# Mutating a nanobody against the Spo0A C-terminal domain

The target was a bacterial sporulation initiation factor Spo0A C-terminal domain-containing protein, possibly represented here by a single domain.

Target sequence: MLGLKKRDIKRALKYGAKAGGSSYADVRADIESMIDKAMNNTDPEVQANYKRYFGNKRPTPEEYIYTITKKIKF

Starting nanobody, numbered sequentially along the chain: EVQLVESGGGLVQPGRSLTLSCAASGFRVFLFPVGWYRQAPGKQRELVAAIRFEDEDYADSVKGRFTISRDNAKNSIYLQMNSLRPEDTALYYCAAYILEFGKLSDYWGQGTQVTVSS

Structure prediction before any mutation:
Amino acid sequence: MLGLKKRDIKRALKYGAKAGGSSYADVRADIESMIDKAMNNTDPEVQANYKRYFGNKRPTPEEYIYTITKKIKF
Amino acid sequence: EVQLVESGGGLVQPGRSLTLSCAASGFRVFLFPVGWYRQAPGKQRELVAAIRFEDEDYADSVKGRFTISRDNAKNSIYLQMNSLRPEDTALYYCAAYILEFGKLSDYWGQGTQVTVSS
């Protein structure tokens, strides 16, 4: 099973927002909040994982969701 | 608070169909991987079907018989189970893999029993 491609994530987020009755901007804002919470979390495990995936950079909402969910195995 | 609530289980004869439902709250189901697991007595819990954005994944034993779907407006996922066999008898769990404060956590419902027997 091939995973979701990076360029498709924006389309998927837009579709999910519309189908769920939310604007894309609202969904992006929710993800920005998730990124802020990850960056501000003092737990060493959280910080180590963040650095492994993103280094010292802040991802876009689309990059964050793509990176995290693509790496998860059920 | 994240919650997952399964429903739709029951006792059915082989060859019949059931639809399981999972109502989610506390997160948007389309943002995270969500799916169905099952556990029969004396066996390990196994993945049945999962949906991640537009990607669906199925255990080999259920391909062609089971279909996962998502309703973003109702914030719910479903498992349509056709051509049920006695081997499908199990406790079926809805599960989600969610980010909280930068940490991945898995959430599980309490399960809904499916029994396929004559």
């Amino acid at each position: 099973m091939l995973g979701l491609k990076k360029r498709d994530i924006k389309r998927a987020l837009k579709y999910g927002a519309k189908a769920g009755g939310s604007s894309y901007a609202d969904v992006r804002a929710d993800i920005e909040s998730m990124i802020d919470k990850a960056m501000n979390n003092t737990d060493p495990e959280v910080q180590a994982n963040y650095k492994r995936y993103f280094g010292n950079k802040r991802p876009t909402p689309e990059e964050y969701i793509y990176t995290i969910t693509k790496k998860i195995k059920f | 608070e994240v919650q997952l609530v399964e429903s739709g289980g029951g006792l059915v004869q082989p060859g019949r169909s059931l639809t399981l439902s999972c109502a989610a709250s506390g997160f948007r189901v389309f943002l995270f991987p969500v799916g169905w697991y099952r556990q029969a007595p004396g066996k390990q819990r196994e993945l049945v079907a999962a949906i991640r954005f537009e990607d669906e994944d199925y255990a080999d034993s259920v391909k062609g018989r089971f279909t996962i779907s998502r309703d973003n407006a109702k914030n719910s996922i479903y498992l349509q189970m056709n051509s049920l066999r006695p081997e499908d008898t199990a406790l079926y769990y809805c599960a989600a893999y969610i980010l909280e404060f930068g940490k991945l956590s898995d959430y599980w419902g309490q399960g809904t029993q499916v029994t396929v027997s004559s």

All structures and binding outcomes described here were computed, not measured.

## CDR1 and CDR2 along the target's helices and C-terminal tail

The first mutant put leucine in place of the binder's Pro33 in CDR1, and histidine in place of Tyr97 and methionine in place of Leu99 in CDR3. It was predicted to bind more strongly than the starting design. Leu33 kept proline's contacts with target Ile72 and Phe74 but left Thr69. His97 only grazed target Ile72, where tyrosine had packed, and Met99 lay against target Lys71 and Ile72 instead of Tyr64 and Ile68. Elsewhere, binder Arg28 and Leu31 gained packing while Phe30 and Phe53 lost some. This comparison could not single out any mutation, and all three were carried forward.

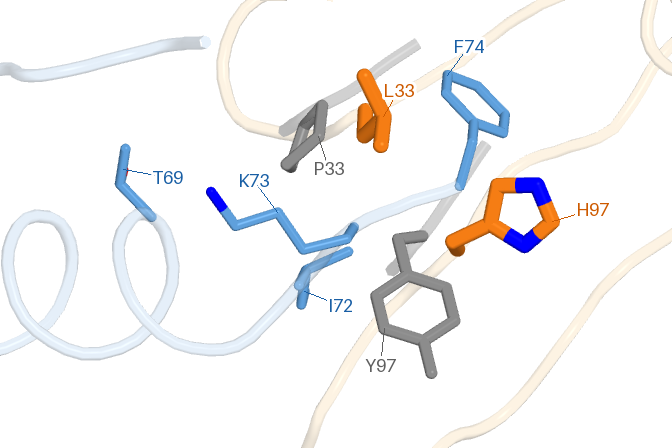
Leucine in place of Pro33 and histidine in place of Tyr97, with old side chains gray, new ones orange, and target Thr69, Ile72, Lys73 and Phe74 blue. These views use one predicted model apiece and draw its polar contacts as dashes; the text counts only contacts that most of the models share.

With phenylalanine in place of Arg52 in CDR2, predicted binding was far worse than for the best design so far. Arginine had packed against target Thr69 and hydrogen-bonded to the backbone of Thr69 and Ile72. The ring touched both residues and reached target Phe74, but could not donate hydrogen bonds. Extra nonpolar contact was apparently a poor substitute.

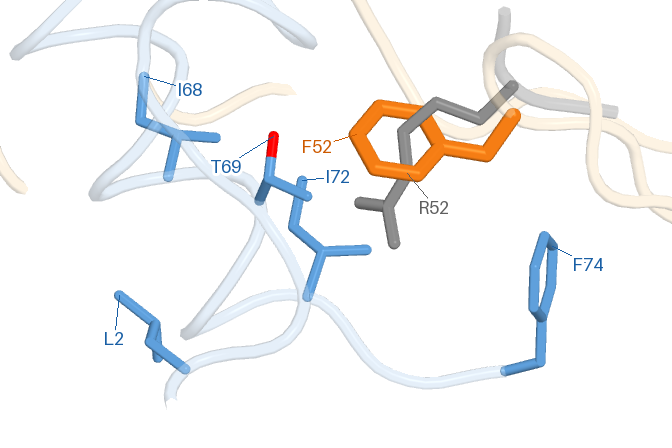
Phenylalanine in place of Arg52, near target Thr69, Ile72 and Phe74.

Within CDR1, histidine in place of Arg28, tyrosine in place of Phe30 and methionine in place of Val34 strongly disfavored modelled binding. Arg28 had formed a salt bridge with target Asp30 and a hydrogen bond with Ser22, while Phe30 had rested on target Leu13, Gly16 and Val27. Val34 had no consistent partner. The mutant could not be placed reliably on the target, so disruption of those contacts was only a plausible explanation.

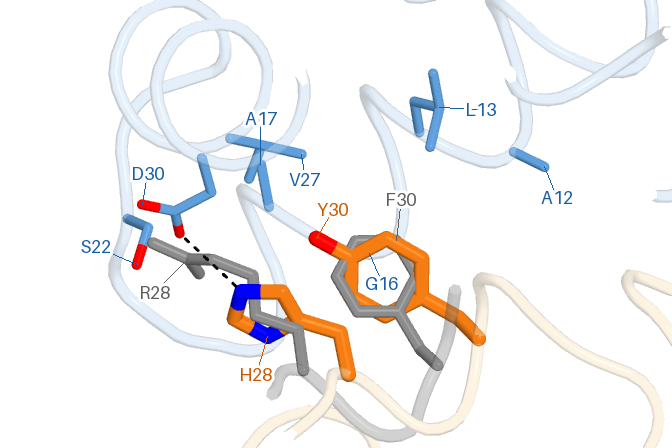
Tyrosine in place of Phe30 and histidine in place of Arg28, near target Leu13, Gly16, Ser22, Val27 and Asp30.

## The CDR3 tip and the margin of CDR1

The mutant with glycine in place of Phe101 in CDR3 was expected to bind more strongly than the best design so far. Phenylalanine had lain against target Ala38, Asn49, Tyr50, Tyr53, Phe54 and Tyr64, with a backbone hydrogen bond to Asn49. Glycine gave all this up for a backbone hydrogen bond to target Asn41. The contacts alone did not explain the gain, though a smaller, more flexible residue may have let the loop settle with less strain. Gly101 was carried forward.

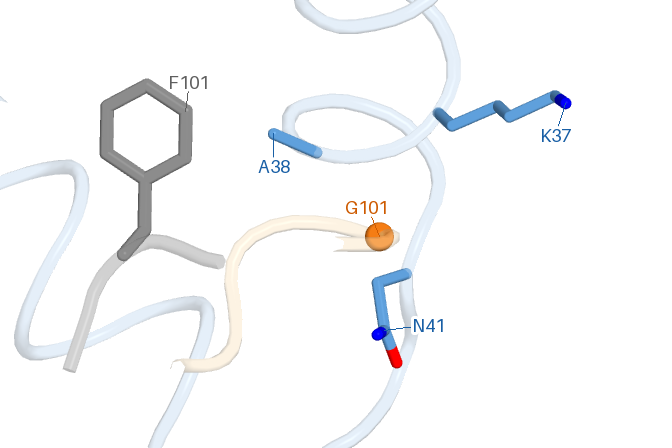
Glycine in place of Phe101, with the old binder laid onto the new pose beside target Lys37, Ala38 and Asn41.

With leucine in place of Val34 in CDR1, computed binding was about the same as for this new best design. Both side chains merely brushed target Phe74, so a conservative change probably had little to act on. Valine was retained.

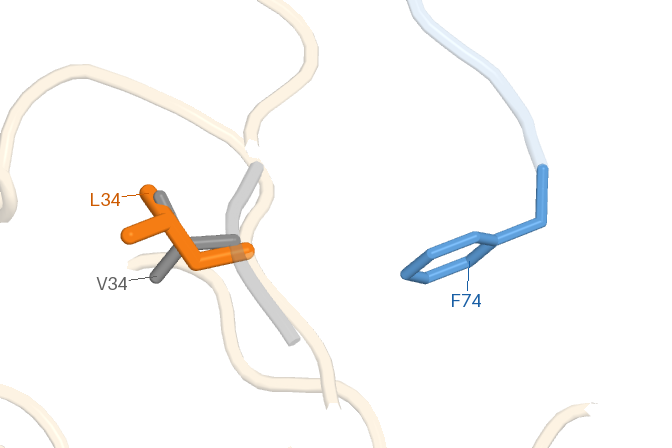
Leucine in place of Val34, near target Phe74.

Alanine in place of Gly102 in CDR3 had a roughly neutral influence on predicted binding. Glycine had skimmed target Ala38, Val46 and Tyr64, whereas alanine packed against target Asn49 and Tyr50 and made a backbone hydrogen bond to Asn49. Other packing appeared as well, but binder Gly101 lost its bond to target Asn41. Gains and losses may have cancelled, and the mutation was not kept.

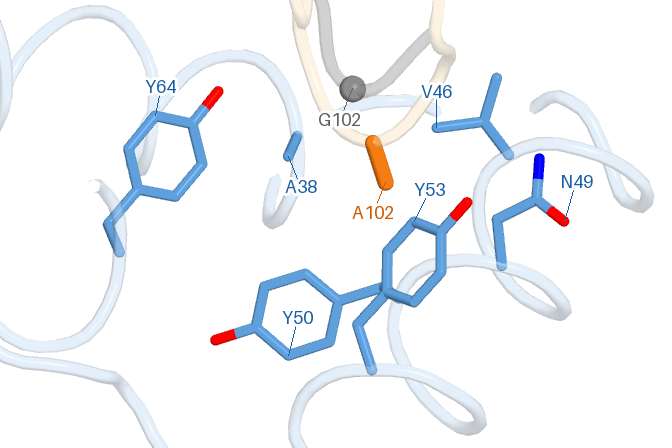
Alanine in place of Gly102, near target Ala38, Val46, Asn49, Tyr50 and Tyr64.

## The hydrophobic face of the helices

The next mutant combined tyrosine in place of Leu31 in CDR1 with leucine in place of Gly102 and proline in place of Leu104 in CDR3. It was predicted to bind far more weakly than the best design so far. Leu31 had touched target Ile31, and tyrosine extended to target Val27, Met34 and Ile65 and hydrogen-bonded to Asp30. Leu102 also gained packing, including against target Tyr50 and Tyr53. However, binder Arg28 lost its salt bridge, hydrogen bond and packing, and Pro104 gave up leucine's contact with target Ile72. The tyrosine may have displaced a more valuable arginine, although the CDR3 mutations could also have been responsible.

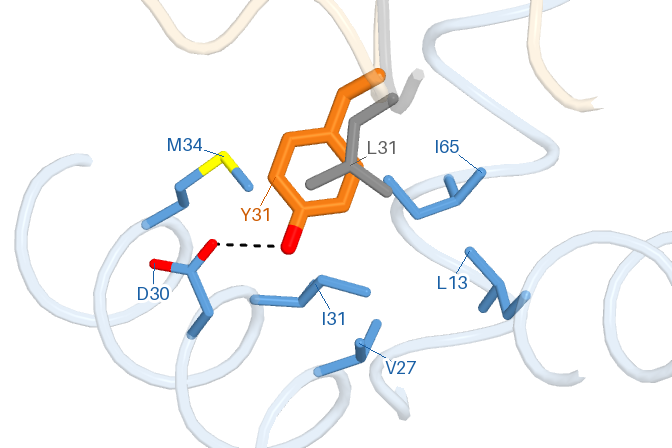
Tyrosine in place of Leu31, near target Val27, Asp30, Ile31, Met34 and Ile65.

With arginine in place of Phe30 in CDR1, modelled binding was far worse, and no dependable bound arrangement emerged. The ring had covered target Leu13, Gly16 and Val27. Glycine in a helix leaves a shallow hollow that suits a flat ring, and this nonpolar patch presumably offered little to compensate for burying a charge.

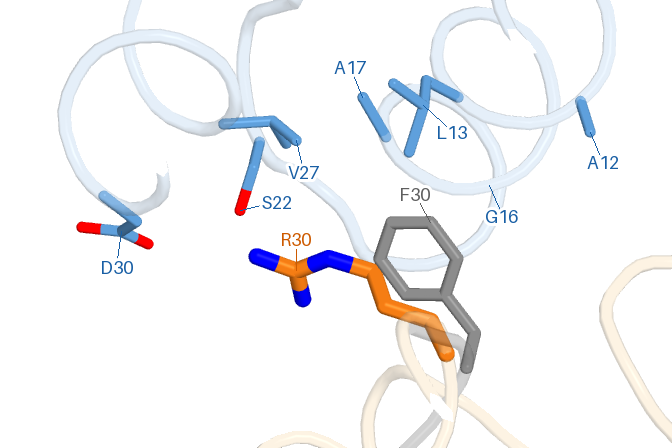
Arginine in place of Phe30, near target Leu13, Gly16, Val27 and Asp30.

Tyrosine in place of Leu31, now with leucine in place of Phe53 and isoleucine in place of Glu56 in CDR2, disfavored predicted binding. Tyr31 again hydrogen-bonded to target Asp30, and binder Arg28 lost target Ser22 and Val27, though its salt bridge survived. Leu53 kept target Leu4 and Ala12 but fell short of Leu13 and Ile65. Ile56 just reached target Leu2, where glutamate had lacked a stable contact. Crowding near Arg28 and thinner packing at position 53 were both possible causes.

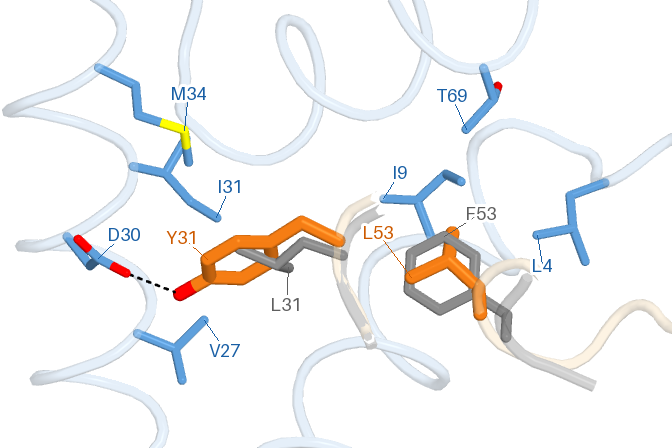
Tyrosine in place of Leu31 and leucine in place of Phe53, near target Leu4, Val27, Asp30, Ile31 and Met34.

The mutant with tryptophan in place of Phe53, tyrosine in place of Asp55 and alanine in place of Gly101 was expected to bind more weakly than the best design so far. In CDR2, Trp53 retained target Ala12, Leu13 and Ile65 but lost Leu4, and Tyr55 touched target Met1 instead of Leu2. Ala101 met target Tyr50, and its backbone hydrogen bond moved from target Asn41 to Tyr64. The larger residues mostly exchanged partners, and the loss could not be assigned to any one of them.

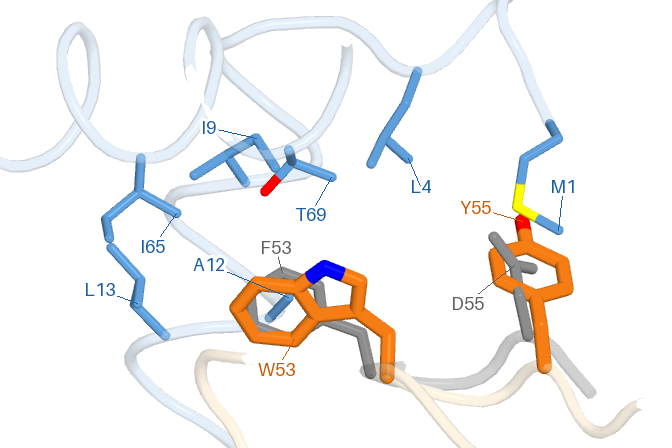
Tryptophan in place of Phe53 and tyrosine in place of Asp55, near target Met1, Leu4, Ala12, Leu13 and Ile65.

## CDR1 between the tail and the helices

With proline in place of Leu33, restoring the starting residue, computed binding was worse. Leucine had contacted target Ile72, Lys73 and Phe74. Proline missed Lys73, and added packing by binder Phe53 and His97 did not compensate. This reversal isolated one of the first mutations and supported a contribution from Leu33, perhaps through its longer reach or less constrained backbone.

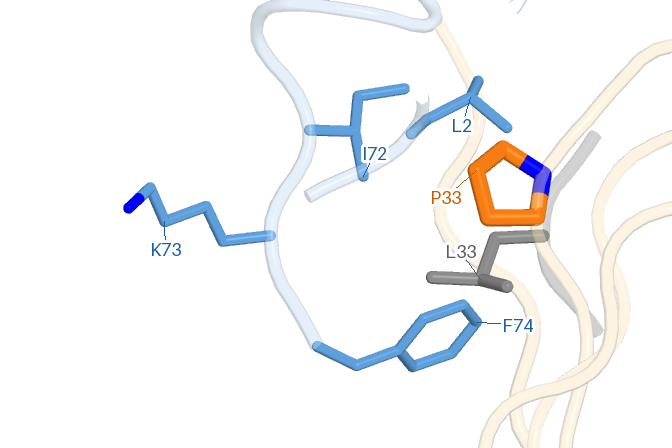
Proline in place of Leu33, near target Ile72, Lys73 and Phe74.

Within CDR1, histidine in place of Phe30, leucine in place of Phe32 and phenylalanine in place of Val34 strongly disfavored predicted binding. The mutations put a more polar ring at the position facing target Leu13 and Val27, removed the ring that had lain on target Met34 and Ile68, and added bulk near target Phe74. Any of these could have mattered, and the modelled complex was too uncertain to reveal new contacts.

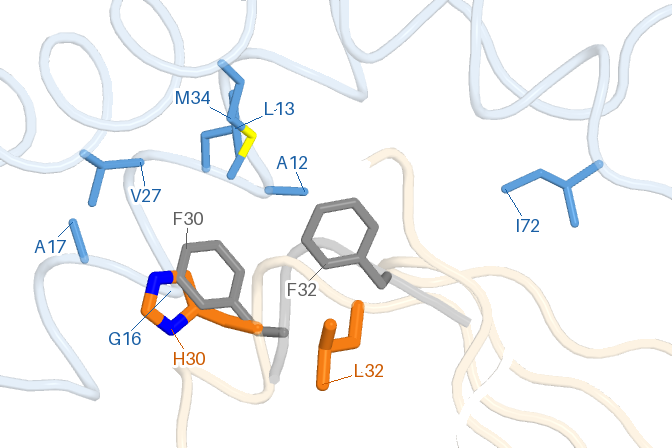
Histidine in place of Phe30 and leucine in place of Phe32, near target Leu13, Gly16, Val27 and Met34.

The mutant carrying leucine in place of Phe30, alanine in place of Gly101 and histidine in place of Gly102 was predicted to bind far more weakly than the best design so far. Leu30 kept target Gly16 but lost Leu13 and Val27, and binder Phe53 came away from target Leu13 and Ile65. In CDR3, Ala101 gained packing against target Ala38 and Val46, and His102 against target Asn49 and nearby aromatic residues. Those gains did not rescue the design, suggesting that hydrophobicity alone might not suffice at position 30.

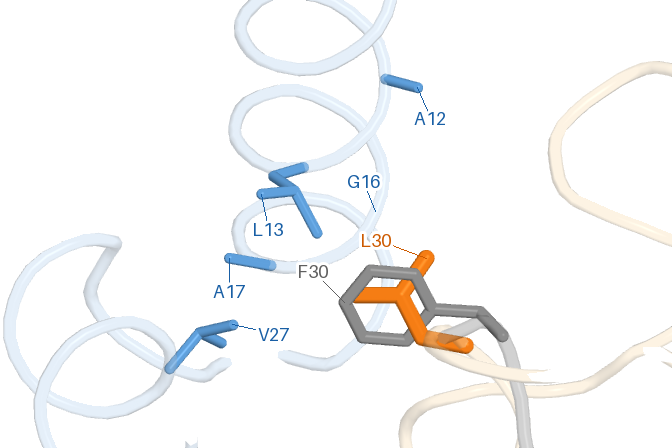
Leucine in place of Phe30, near target Leu13, Gly16 and Val27.

## The surfaces shared by CDR2 and CDR1

With isoleucine in place of both Leu31 and Arg52, and threonine in place of Phe53, modelled binding was far worse. The mutant's position on the target was unresolved, including whether residue 31 still met target Ile31. Still, an isoleucine side chain could not reproduce Arg52's hydrogen bonds to the target backbone, and threonine was probably too small to cover Phe53's hydrophobic patch.

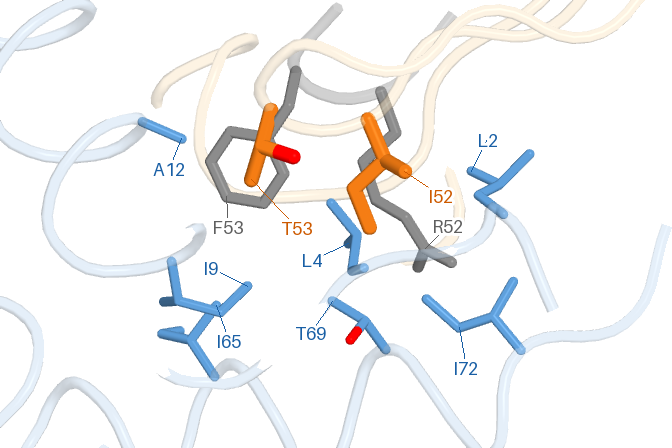
Threonine in place of Phe53 and isoleucine in place of Arg52, near target Leu4, Ala12, Ile65, Thr69 and Ile72.

Isoleucine in place of Ala50 and asparagine in place of Phe53 in CDR2, together with arginine in place of Gly101, strongly disfavored computed binding. Ile50 still lay against target Phe74, and Arg101 preserved the backbone hydrogen bond to target Asn41. Asn53, however, only grazed target Leu4 and Ala12 and lost Leu13 and Ile65. The binder's framework Asn72 also lost its bond to the backbone of target Gly16. The small polar residue at 53 was the likeliest cause, though it was not tested alone.

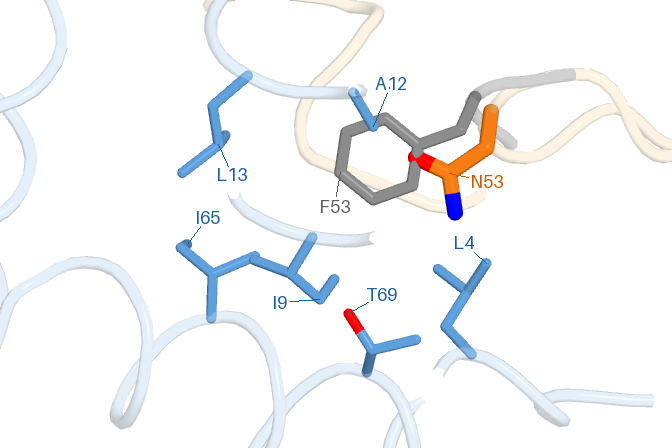
Asparagine in place of Phe53, near target Leu4, Ala12, Leu13 and Ile65.

The CDR1 mutant with asparagine in place of Arg28, isoleucine in place of Leu33 and tryptophan in place of Gly35 was expected to bind far more weakly than the best design so far. It yielded no trustworthy complex. Neutral asparagine could not form the salt bridge to target Asp30, isoleucine may have fitted the target's tail differently, and tryptophan may have crowded target Phe74, which glycine had only lightly touched.

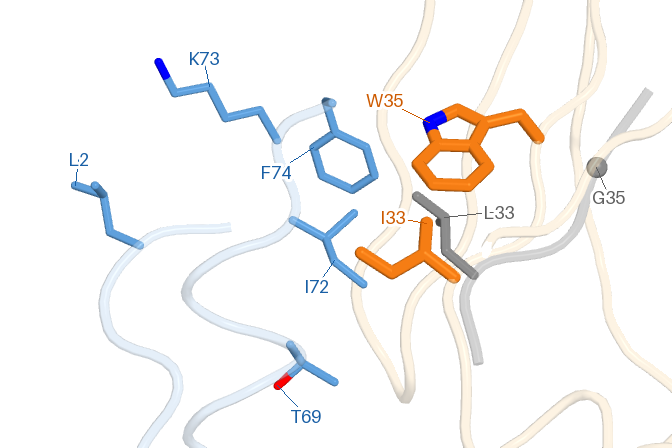
Isoleucine in place of Leu33 and tryptophan in place of Gly35, near target Ile72, Lys73 and Phe74.

With serine in place of Phe30, predicted binding was far worse. The ring's packing against target Leu13, Gly16 and Val27 vanished, and serine found no lasting partner. Binder Phe53 also lost target Leu13, as it had in the mutant containing Leu30, suggesting that Phe30 helped hold CDR2 against the same helix.

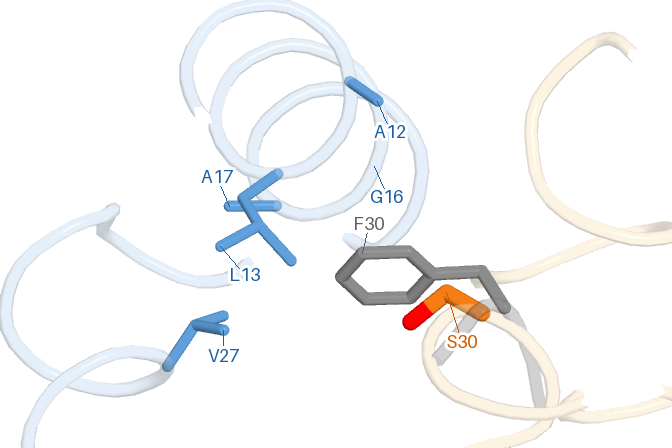
Serine in place of Phe30, near target Leu13, Gly16 and Val27.

## The whole interface

The best design overall carried leucine in place of Pro33, histidine in place of Tyr97, methionine in place of Leu99 and glycine in place of Phe101. Its predicted binding was far better than that of the starting design, and its interface was modelled with moderate confidence.

Final nanobody: EVQLVESGGGLVQPGRSLTLSCAASGFRVFLFLVGWYRQAPGKQRELVAAIRFEDEDYADSVKGRFTISRDNAKNSIYLQMNSLRPEDTALYYCAAHIMEGGKLSDYWGQGTQVTVSS

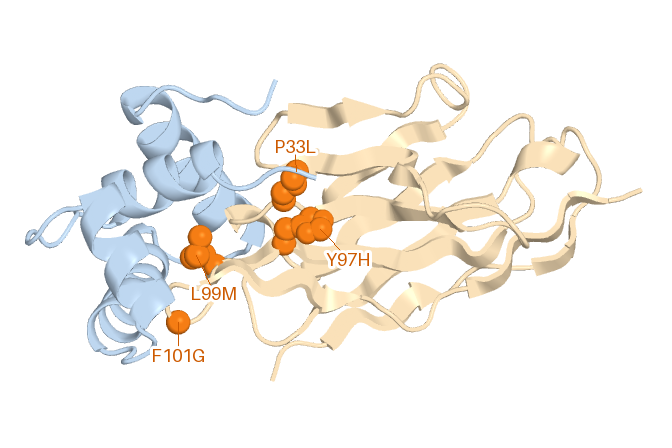
The final complex, with the target pale blue, the binder pale orange and side chains that differ from the start as orange spheres.

The predictions favored a binder that covered the target's hydrophobic helical face with phenylalanines: Phe30 on target Leu13, Gly16 and Val27, and Phe53 on target Leu4, Ala12, Leu13 and Ile65. They also favored arginines for polar contacts, with Arg52 bonding to the backbone of target Thr69 and Ile72, and Arg28 pairing with target Asp30. Single mutations supported Phe30 and Arg52. The case for Phe53, Arg28 and the nonpolar Leu31 and Phe32 rested on contacts and combined mutations.

Along the target's tail, the predictions preferred leucine to proline at binder position 33. His97 and Met99 ended up against target Phe74 and Ile68, respectively, though their separate value was unknown. At the CDR3 tip, glycine was favored over phenylalanine at 101, while alanine at 102, like leucine at 34 in CDR1, made little difference.

The predictions argued against small or charged residues at binder position 30 and against trading Arg52's hydrogen bonds for packing. Less certainly, they disfavored small polar residues at 53 and tyrosine at 31. Added contacts at the CDR3 tip did not improve predicted binding in any mutant, so the favored design kept that tip small and the aromatic and arginine contacts of CDR1 and CDR2 intact.